The target is 50S ribosomal protein L30 from unclassified Candidatus Riflebacteria, or possibly one domain of it: MHCAKCAASKSWRDIVALLQARSSTAKEKTMTEKKVTIKLIKSMIGATQRQIKTLRALGLRRMQQEVEQVATPQILGMLDKVQRWVEIK

The starting binder is a nanobody, numbered sequentially along its chain: EVQLVESGGGLVQAGGSLRLSCAASGRTDDIGTMGWFRQAPGKERTFVARIAVYLGITYYADSVKGRFTISRDNAKNTVYLQMNSLKPEDTAIYYCAARSVYNDSDDFDYWGQGTQVTVSS

Co-folded model of the target and the binder:
């Protein structure tokens, strides 16, 4: 079955493992963070004003738009609040 | 209008394992987060674990990290809490909770009735 949402479900453990692997290759000196591609997959109609602001702060303005963001704890927290409207590729 | 029903609680010896289940019914397509809280006798209810339903991201309280695993069966609208290496301090009523995708706070909207977990030494 090819279902992007079903196949792309990720746990926090998976994300943490990716960040740790990147940190290992970066050799230390800065916080090493994986970039993720985020896609707006649902209309913002019905979302709260705070959720709309969060989507726009992520850089998402129109349907099917994709943006790259560094998977910092702040970005992950924003994604948690708007998870129904986005997909991580 | 979501109902949450917990199961799987019981009595277990220290060092043992137990798996809790929480089945969601009703308007489950609006659920964005499901999680577990627990309340020990005479204490406030505290966070244990949660999972973001659409993204699959999990979070754990420090006291259970490495011992408990939250997971979700997408087909059944059911979340599980696998509890390993149980300690007497894990004794509590465990509550399932759910948060709507439209709730932009950290509070949870729906709560189950709870299931007792007792860990004997």
């Amino acid at each position: 079955m090819h279902c992007a949402k079903c196949a792309a479900s990720k746990s926090w453990r998976d994300i943490v493992a990716l960040l740790q692997a990147r940190s290992s290759t970066a050799k230390e000196k800065t916080m090493t963070e994986k970039k993720v591609t985020i896609k707006l997959i649902k209309s913002m109609i019905g979302a709260t004003q705070r959720q709309i602001k969060t989507l726009r702060a992520l850089g998402l303005r129109r349907m099917q738009q994709e943006v790259e963001q560094v998977a910092t704890p702040q970005i992950l927290g924003m994604l948690d609040k708007v998870q129904r409207w986005v997909e991580i590729k | 209008e979501v109902q949450l029903v917990e199961s799987g609680g019981g009595l277990v010896q220290a060092g043992g394992s137990l798996r809790l289940s929480c089945a969601a019914s009703g308007r489950t397509d609006d659920i964005g987060t499901m999680g577990w809280f627990r309340q020990a006798p005479g204490k406030e209810r505290t966070f244990v674990a949660r999972i973001a339903v659409y993204l699959g991201i999990t979070y754990y309280a420090d006291s259970v990290k490495g011992r408990f695993t939250i997971s979700r069966d997408n087909a059944k609208n059911t979340v599980y809490l696998q509890m390993n290496s149980l300690k007497p301090e894990d004794t509590a009523i465990y509550y399932c909770a759910a948060r709507s995708v439209y709730n932009d706070s950290d509070d949870f909207d729906y709560w189950g009735q709870g299931t007792q977990v007792t860990v004997s030494s």

Every structure and ranking here is a computed prediction, and none comes from measured binding.

What does p.Tyr54Phe do to a CDR2 tyrosine that lies against target Gln83 and Arg84 and hydrogen-bonds to Gln83 through its backbone? The candidate ranks about level with the starting design, which remains the baseline. Phenylalanine keeps the same contacts, so the hydroxyl appears dispensable here.

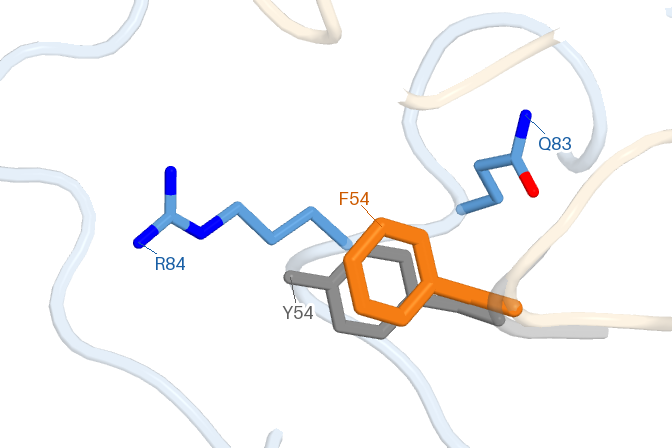
The p.Tyr54Phe site, with the old side chain in gray, the new one in orange, and target Gln83 and Arg84 in blue. In every panel, a dashed line is a polar contact in that particular model; a bond that most other predictions lack is treated as absent in the text.

How about p.Tyr54His together with p.Thr33Pro, which replaces a CDR1 threonine hydrogen-bonded to target Gln83? This candidate ranks lower. It cannot be placed reliably on the target. Proline may distort the loop, or histidine may pack less well than the larger rings, but the pairing hides which matters.

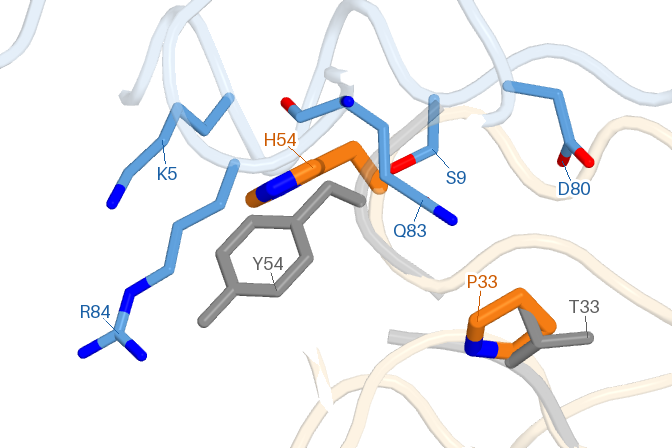
Mutations p.Thr33Pro and p.Tyr54His, laid onto the baseline pose near target Asp80, Gln83 and Arg84.

What if the same threonine, with its bond to target Gln83, changes alone through p.Thr33Ser? The ranking is essentially unchanged, and the baseline stays. Serine only grazes Gln83, while binder Leu55 gains a backbone hydrogen bond to it, suggesting that the threonine's bond is replaceable.

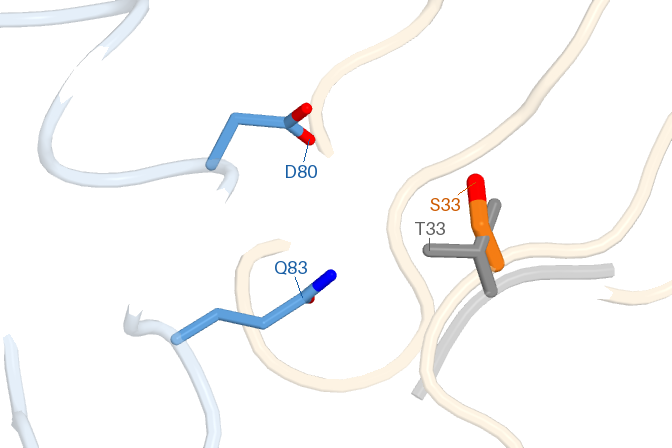
The p.Thr33Ser site beside target Asp80 and Gln83.

Binder Val53 makes a backbone hydrogen bond to target Gln83, so what comes of lengthening its side chain with p.Val53Leu? The result is a better predicted binder and becomes the baseline. Leucine keeps the bond and reaches target Lys5, which also gains packing from binder Tyr54 and backbone hydrogen bonds with binder Thr28 and Ile31. The extra reach probably helps engage this second patch.

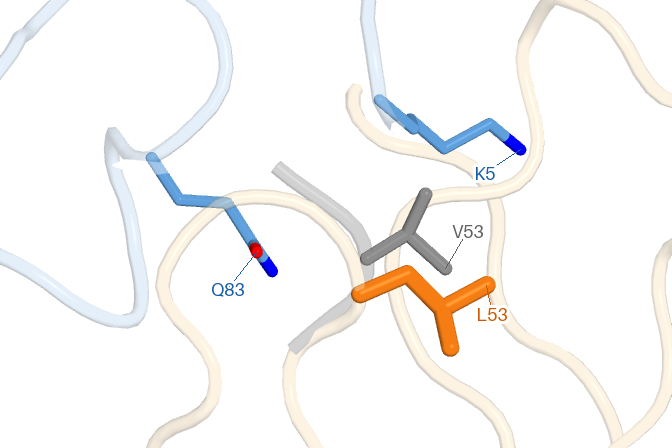
The p.Val53Leu site with target Lys5 and Gln83.

What happens when p.Gly56Thr adds a side chain where the binder just brushes target Trp12? The candidate ranks about the same and is not kept. Threonine only skims target Trp12 and Arg13. The pose shifts, losing several contacts with target Lys5 and gaining bonds to target Asp80 and Leu76, changes that may cancel out.

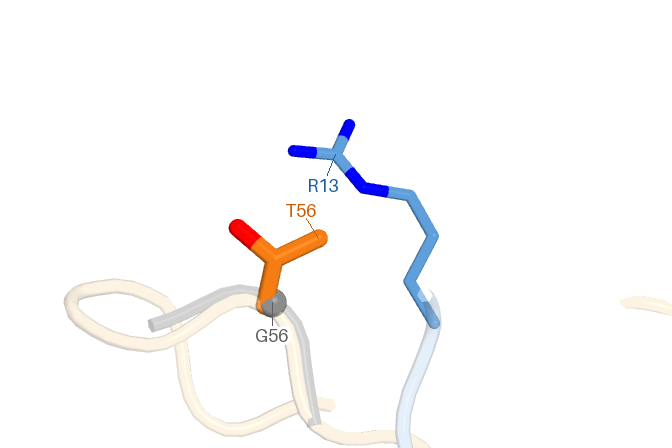
The p.Gly56Thr site near target Arg13, with the baseline laid onto the new pose.

Binder Ile57 rests on target Trp12, while Val101 in CDR3 lies against target Arg84 and bonds through its backbone to target Gln51. How do p.Ile57Ser and p.Val101Ile fare together? They underperform badly in silico. No dependable pose emerges, so lost hydrophobic packing at 57 and crowding at 101 are only possibilities.

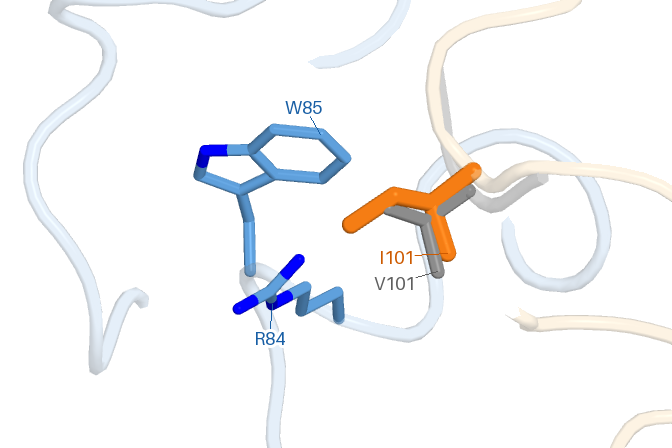
Mutation p.Val101Ile, laid onto the baseline pose beside target Arg84 and Trp85.

And if p.Ile57Glu and p.Val101Glu put acids at those same contacts with target Trp12 and Arg84? The candidate ranks far lower. Its placement is uncertain. Glutamate near arginine might look attractive, but one or both positions probably need a well-fitting nonpolar side chain.

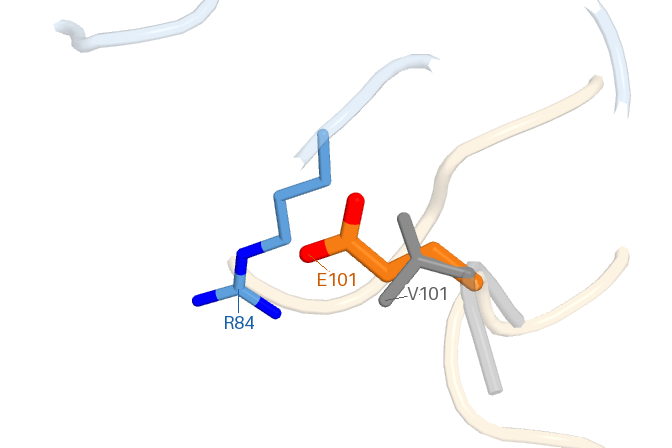
Mutation p.Val101Glu, laid onto the baseline pose beside target Arg84.

Binder Tyr54 now touches target Lys5, Gln83 and Arg84, and binder Tyr102 hydrogen-bonds to Arg84 and leans on target Trp85. What follows from p.Tyr54Gln with p.Tyr102Thr? This is a far poorer predicted binder, with no trustworthy pose. Smaller polar side chains plausibly fail to replace the broad ring surfaces, though neither mutation is tested alone.

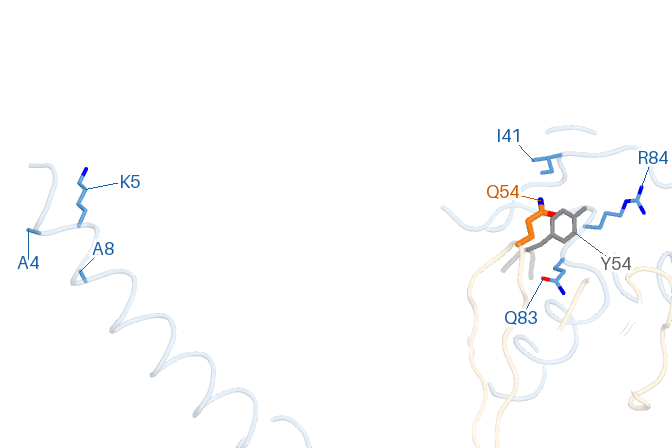
The p.Tyr54Gln site with target Lys5, Gln83 and Arg84 among its neighbors.

What does p.Asp104Phe do where the binder's aspartate hydrogen-bonds to target Thr48 and forms a salt bridge with target Arg50? It ranks lower than the baseline. The complex is too uncertain to read, but phenylalanine's side chain can supply neither interaction, a likely cost at this polar patch.

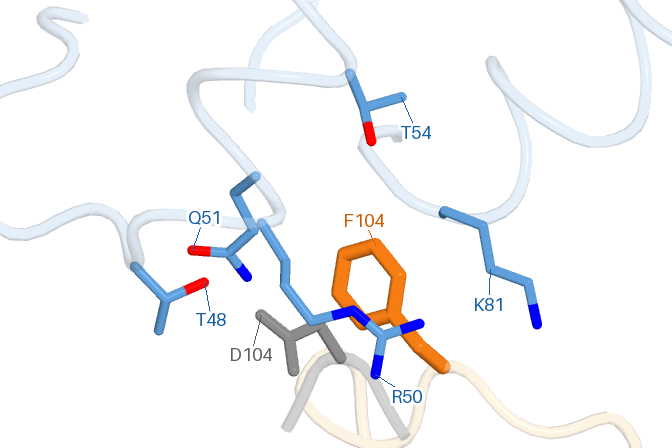
The p.Asp104Phe site near target Thr48, Arg50, Gln51 and Lys81.

Binder Gly32 bonds through its backbone to target Gln83, and binder Tyr59 lightly touches target Leu76, Gly77 and Asp80. Where does p.Gly32Gln with p.Tyr59Lys land? The pair underperforms in silico. Gln32 keeps the backbone bond, Lys59 finds no lasting partner, and binder Ile57 leaves target Trp12. That lost packing may outweigh the contacts gained elsewhere with target Asp80 and Lys81.

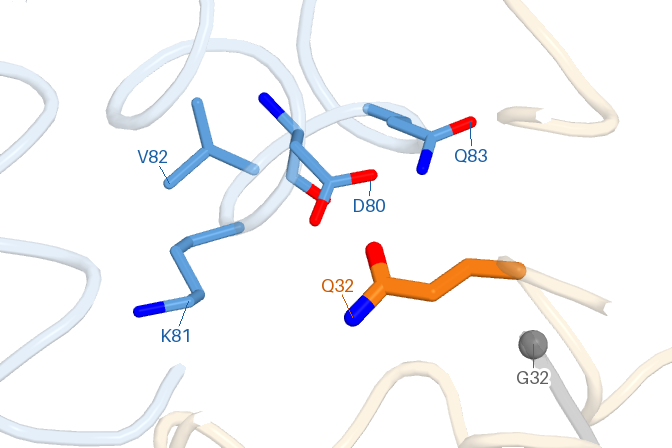
The p.Gly32Gln site with target Asp80, Lys81, Val82 and Gln83.

What about p.Tyr54Asn with p.Leu55Met, changing both the ring against target Gln83 and Arg84 and the leucine nestled among target Leu79, Gln83 and Ile88? The candidate is a poorer predicted binder. No reliable arrangement is found. Losing the ring may be the cost, or flexible methionine may suit the largely hydrophobic patch less well.

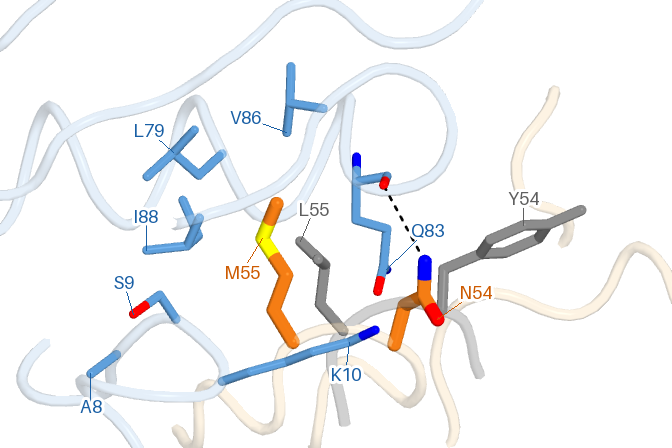
Mutations p.Tyr54Asn and p.Leu55Met near target Leu79, Gln83, Val86 and Ile88.

Binder Thr33 still hydrogen-bonds to target Gln83, while binder Ala52 scarcely reaches target Asp80 and Gln83. What do p.Thr33Asn and p.Ala52Met bring? The candidate ranks far higher, and both mutations enter the baseline. Asn33 hydrogen-bonds to Asp80, and Met52 presses against Asp80 and Gln83.

In the shifted pose, the binder's Arg50 forms a salt bridge with target Asp80, and CDR3 adds contacts with target Gln51 and Lys81, while several with target Lys5 disappear. Filling space and giving Asp80 polar partners probably explains the gain, although the credit belongs to the pair.

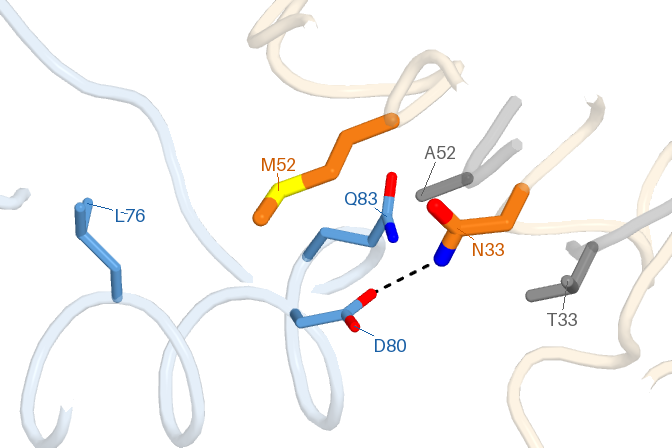
Mutations p.Thr33Asn and p.Ala52Met with target Leu76, Asp80 and Gln83.

How does the binder respond to p.Arg50Lys, at that bridge to target Asp80, plus p.Gly56Glu, at a glycine with no stable contact? It ranks lower. Lys50 keeps the bridge and Glu56 stays unengaged, but the pose moves and binder Asp104 loses its salt bridge to the target's Arg50. The cost may lie in this rearrangement of CDR3 contacts.

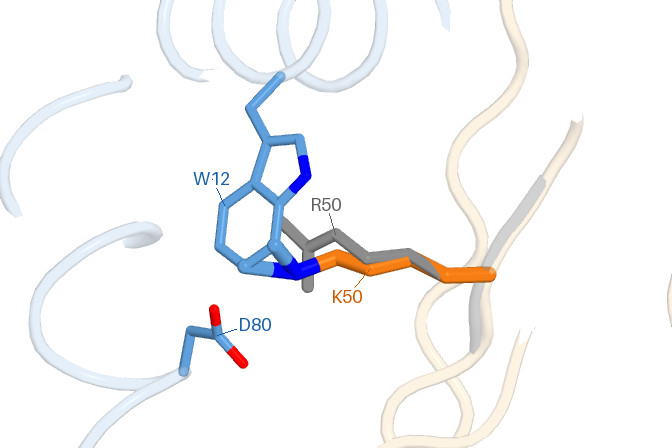
Binder mutation p.Arg50Lys near target Trp12 and Asp80, with the baseline laid onto the new pose.

Binder Tyr102 now lies against target Thr48 and Gln51 and bonds to target Arg84, while binder Asp104 pairs with target Arg50. What is the effect of p.Tyr102Arg with p.Asp104Ile? The candidate underperforms by a wide margin in silico. In an altered pose, Arg102 holds no consistent contact, and Ile104 touches Arg50 without pairing with its charge. Binder Val101 also loses its bond to target Gln51. A more positive loop probably suits this basic surface poorly.

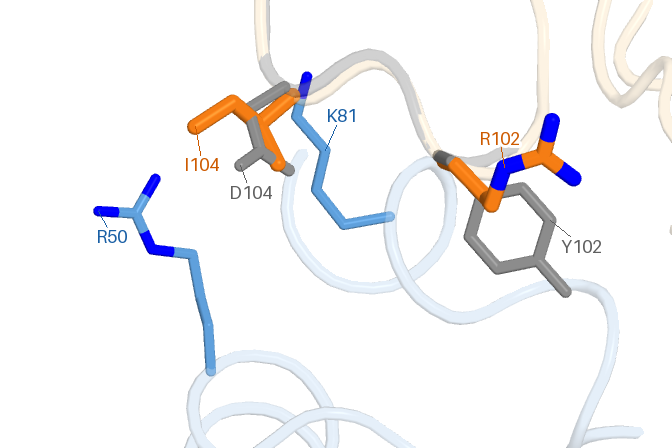
Mutations p.Tyr102Arg and p.Asp104Ile near target Arg50 and Lys81, with the baseline laid onto the new pose.

What if p.Tyr102Arg comes instead with p.Arg99Gln, replacing a binder arginine that bridges to target Asp80 but sits near the like charge of target Lys81? This too is a far poorer predicted binder. The pose shifts, Gln99 has no steady partner, and Arg102 merely grazes target Thr48. Suspicion falls on the mutation shared with the previous candidate, though neither isolates it.

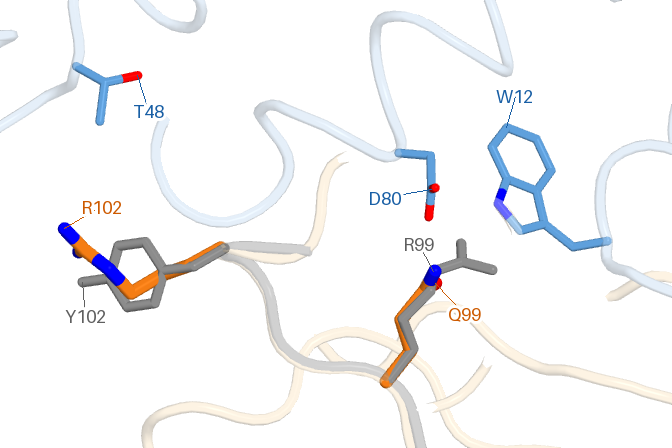
Mutations p.Arg99Gln and p.Tyr102Arg with target Trp12, Thr48 and Asp80, the baseline laid onto the new pose.

Binder Asp29 and Gly32 make backbone hydrogen bonds to target Arg84 and Gln83, respectively. How do p.Asp29Pro and p.Gly32Arg perform? They outperform the baseline in silico and are carried forward. Both bonds survive a shift in pose. Arg32 lies along target Lys81 and Gln83, bonds to the backbone of target Asp80, and forms a salt bridge with its side chain. Binder Arg99 gives up both its own bridge and its closeness to Lys81. The new arginine may be a better-placed partner for Asp80, and proline may steady the loop.

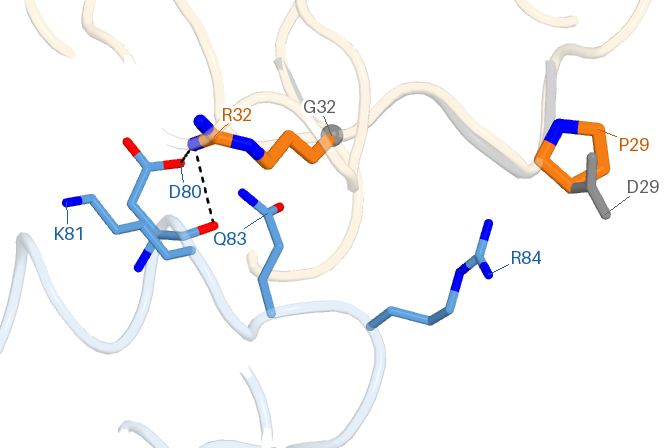
Mutations p.Asp29Pro and p.Gly32Arg with target Asp80, Lys81, Gln83 and Arg84, the earlier binder laid onto the new pose.

What does p.Arg32Lys do, keeping the positive charge at this contact with target Asp80, Lys81 and Gln83? The candidate ranks lower and is set aside. Lysine retains only the Gln83 contacts. As the pose shifts, binder Arg99 returns to Asp80, and binder Pro29 and Tyr54 lose hydrogen bonds to target Arg84. Arginine's reach and branched hydrogen-bonding group evidently offer more than charge alone.

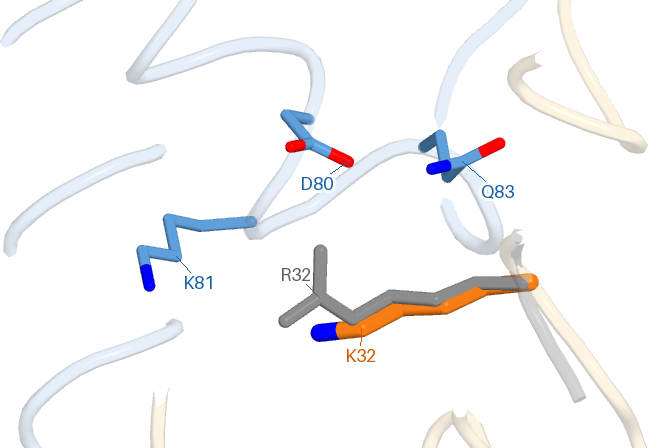
The p.Arg32Lys site with target Asp80, Lys81 and Gln83, the baseline laid onto the new pose.

The best design overall carries p.Asp29Pro, p.Gly32Arg, p.Thr33Asn, p.Ala52Met and p.Val53Leu, and ranks far higher than the start, with a confidently predicted interface: EVQLVESGGGLVQAGGSLRLSCAASGRTPDIRNMGWFRQAPGKERTFVARIMLYLGITYYADSVKGRFTISRDNAKNTVYLQMNSLKPEDTAIYYCAARSVYNDSDDFDYWGQGTQVTVSS

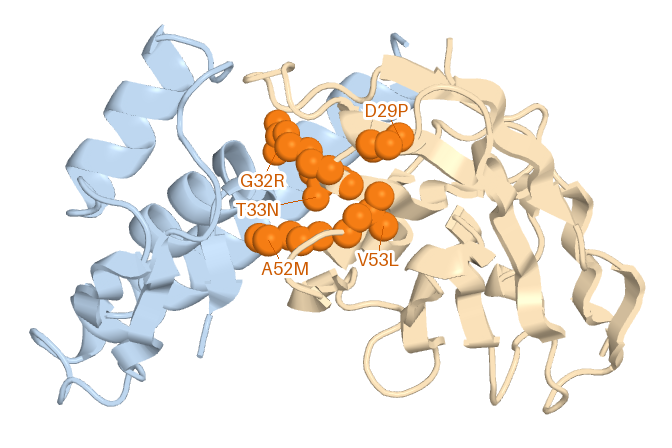
The whole final complex, with the target in pale blue, the binder in pale orange and the mutated side chains as orange spheres.

So what does this target want from a binder? The predictions favor a close fit around target Asp80, Gln83 and Arg84. Asp80 takes arginines at binder positions 32 and 50 and a hydrogen bond from Asn33, with Met52 packed alongside. Gln83 takes backbone bonds from binder positions 32, 53 and 54, and Arg84 pairs with an acid at binder position 30.

Around that center, they favor a binder with leucines at 53 and 55, tyrosine or phenylalanine at 54, a compact valine at 101, tyrosine at 102, and an acid at 104 facing target Arg50. They disfavor lysine in place of Arg32 and hydrophobic replacements for Asp104. On the weaker evidence of paired mutations, they also disfavor proline at 33, polar replacements for Ile57, and giving up the rings at 54 and 102.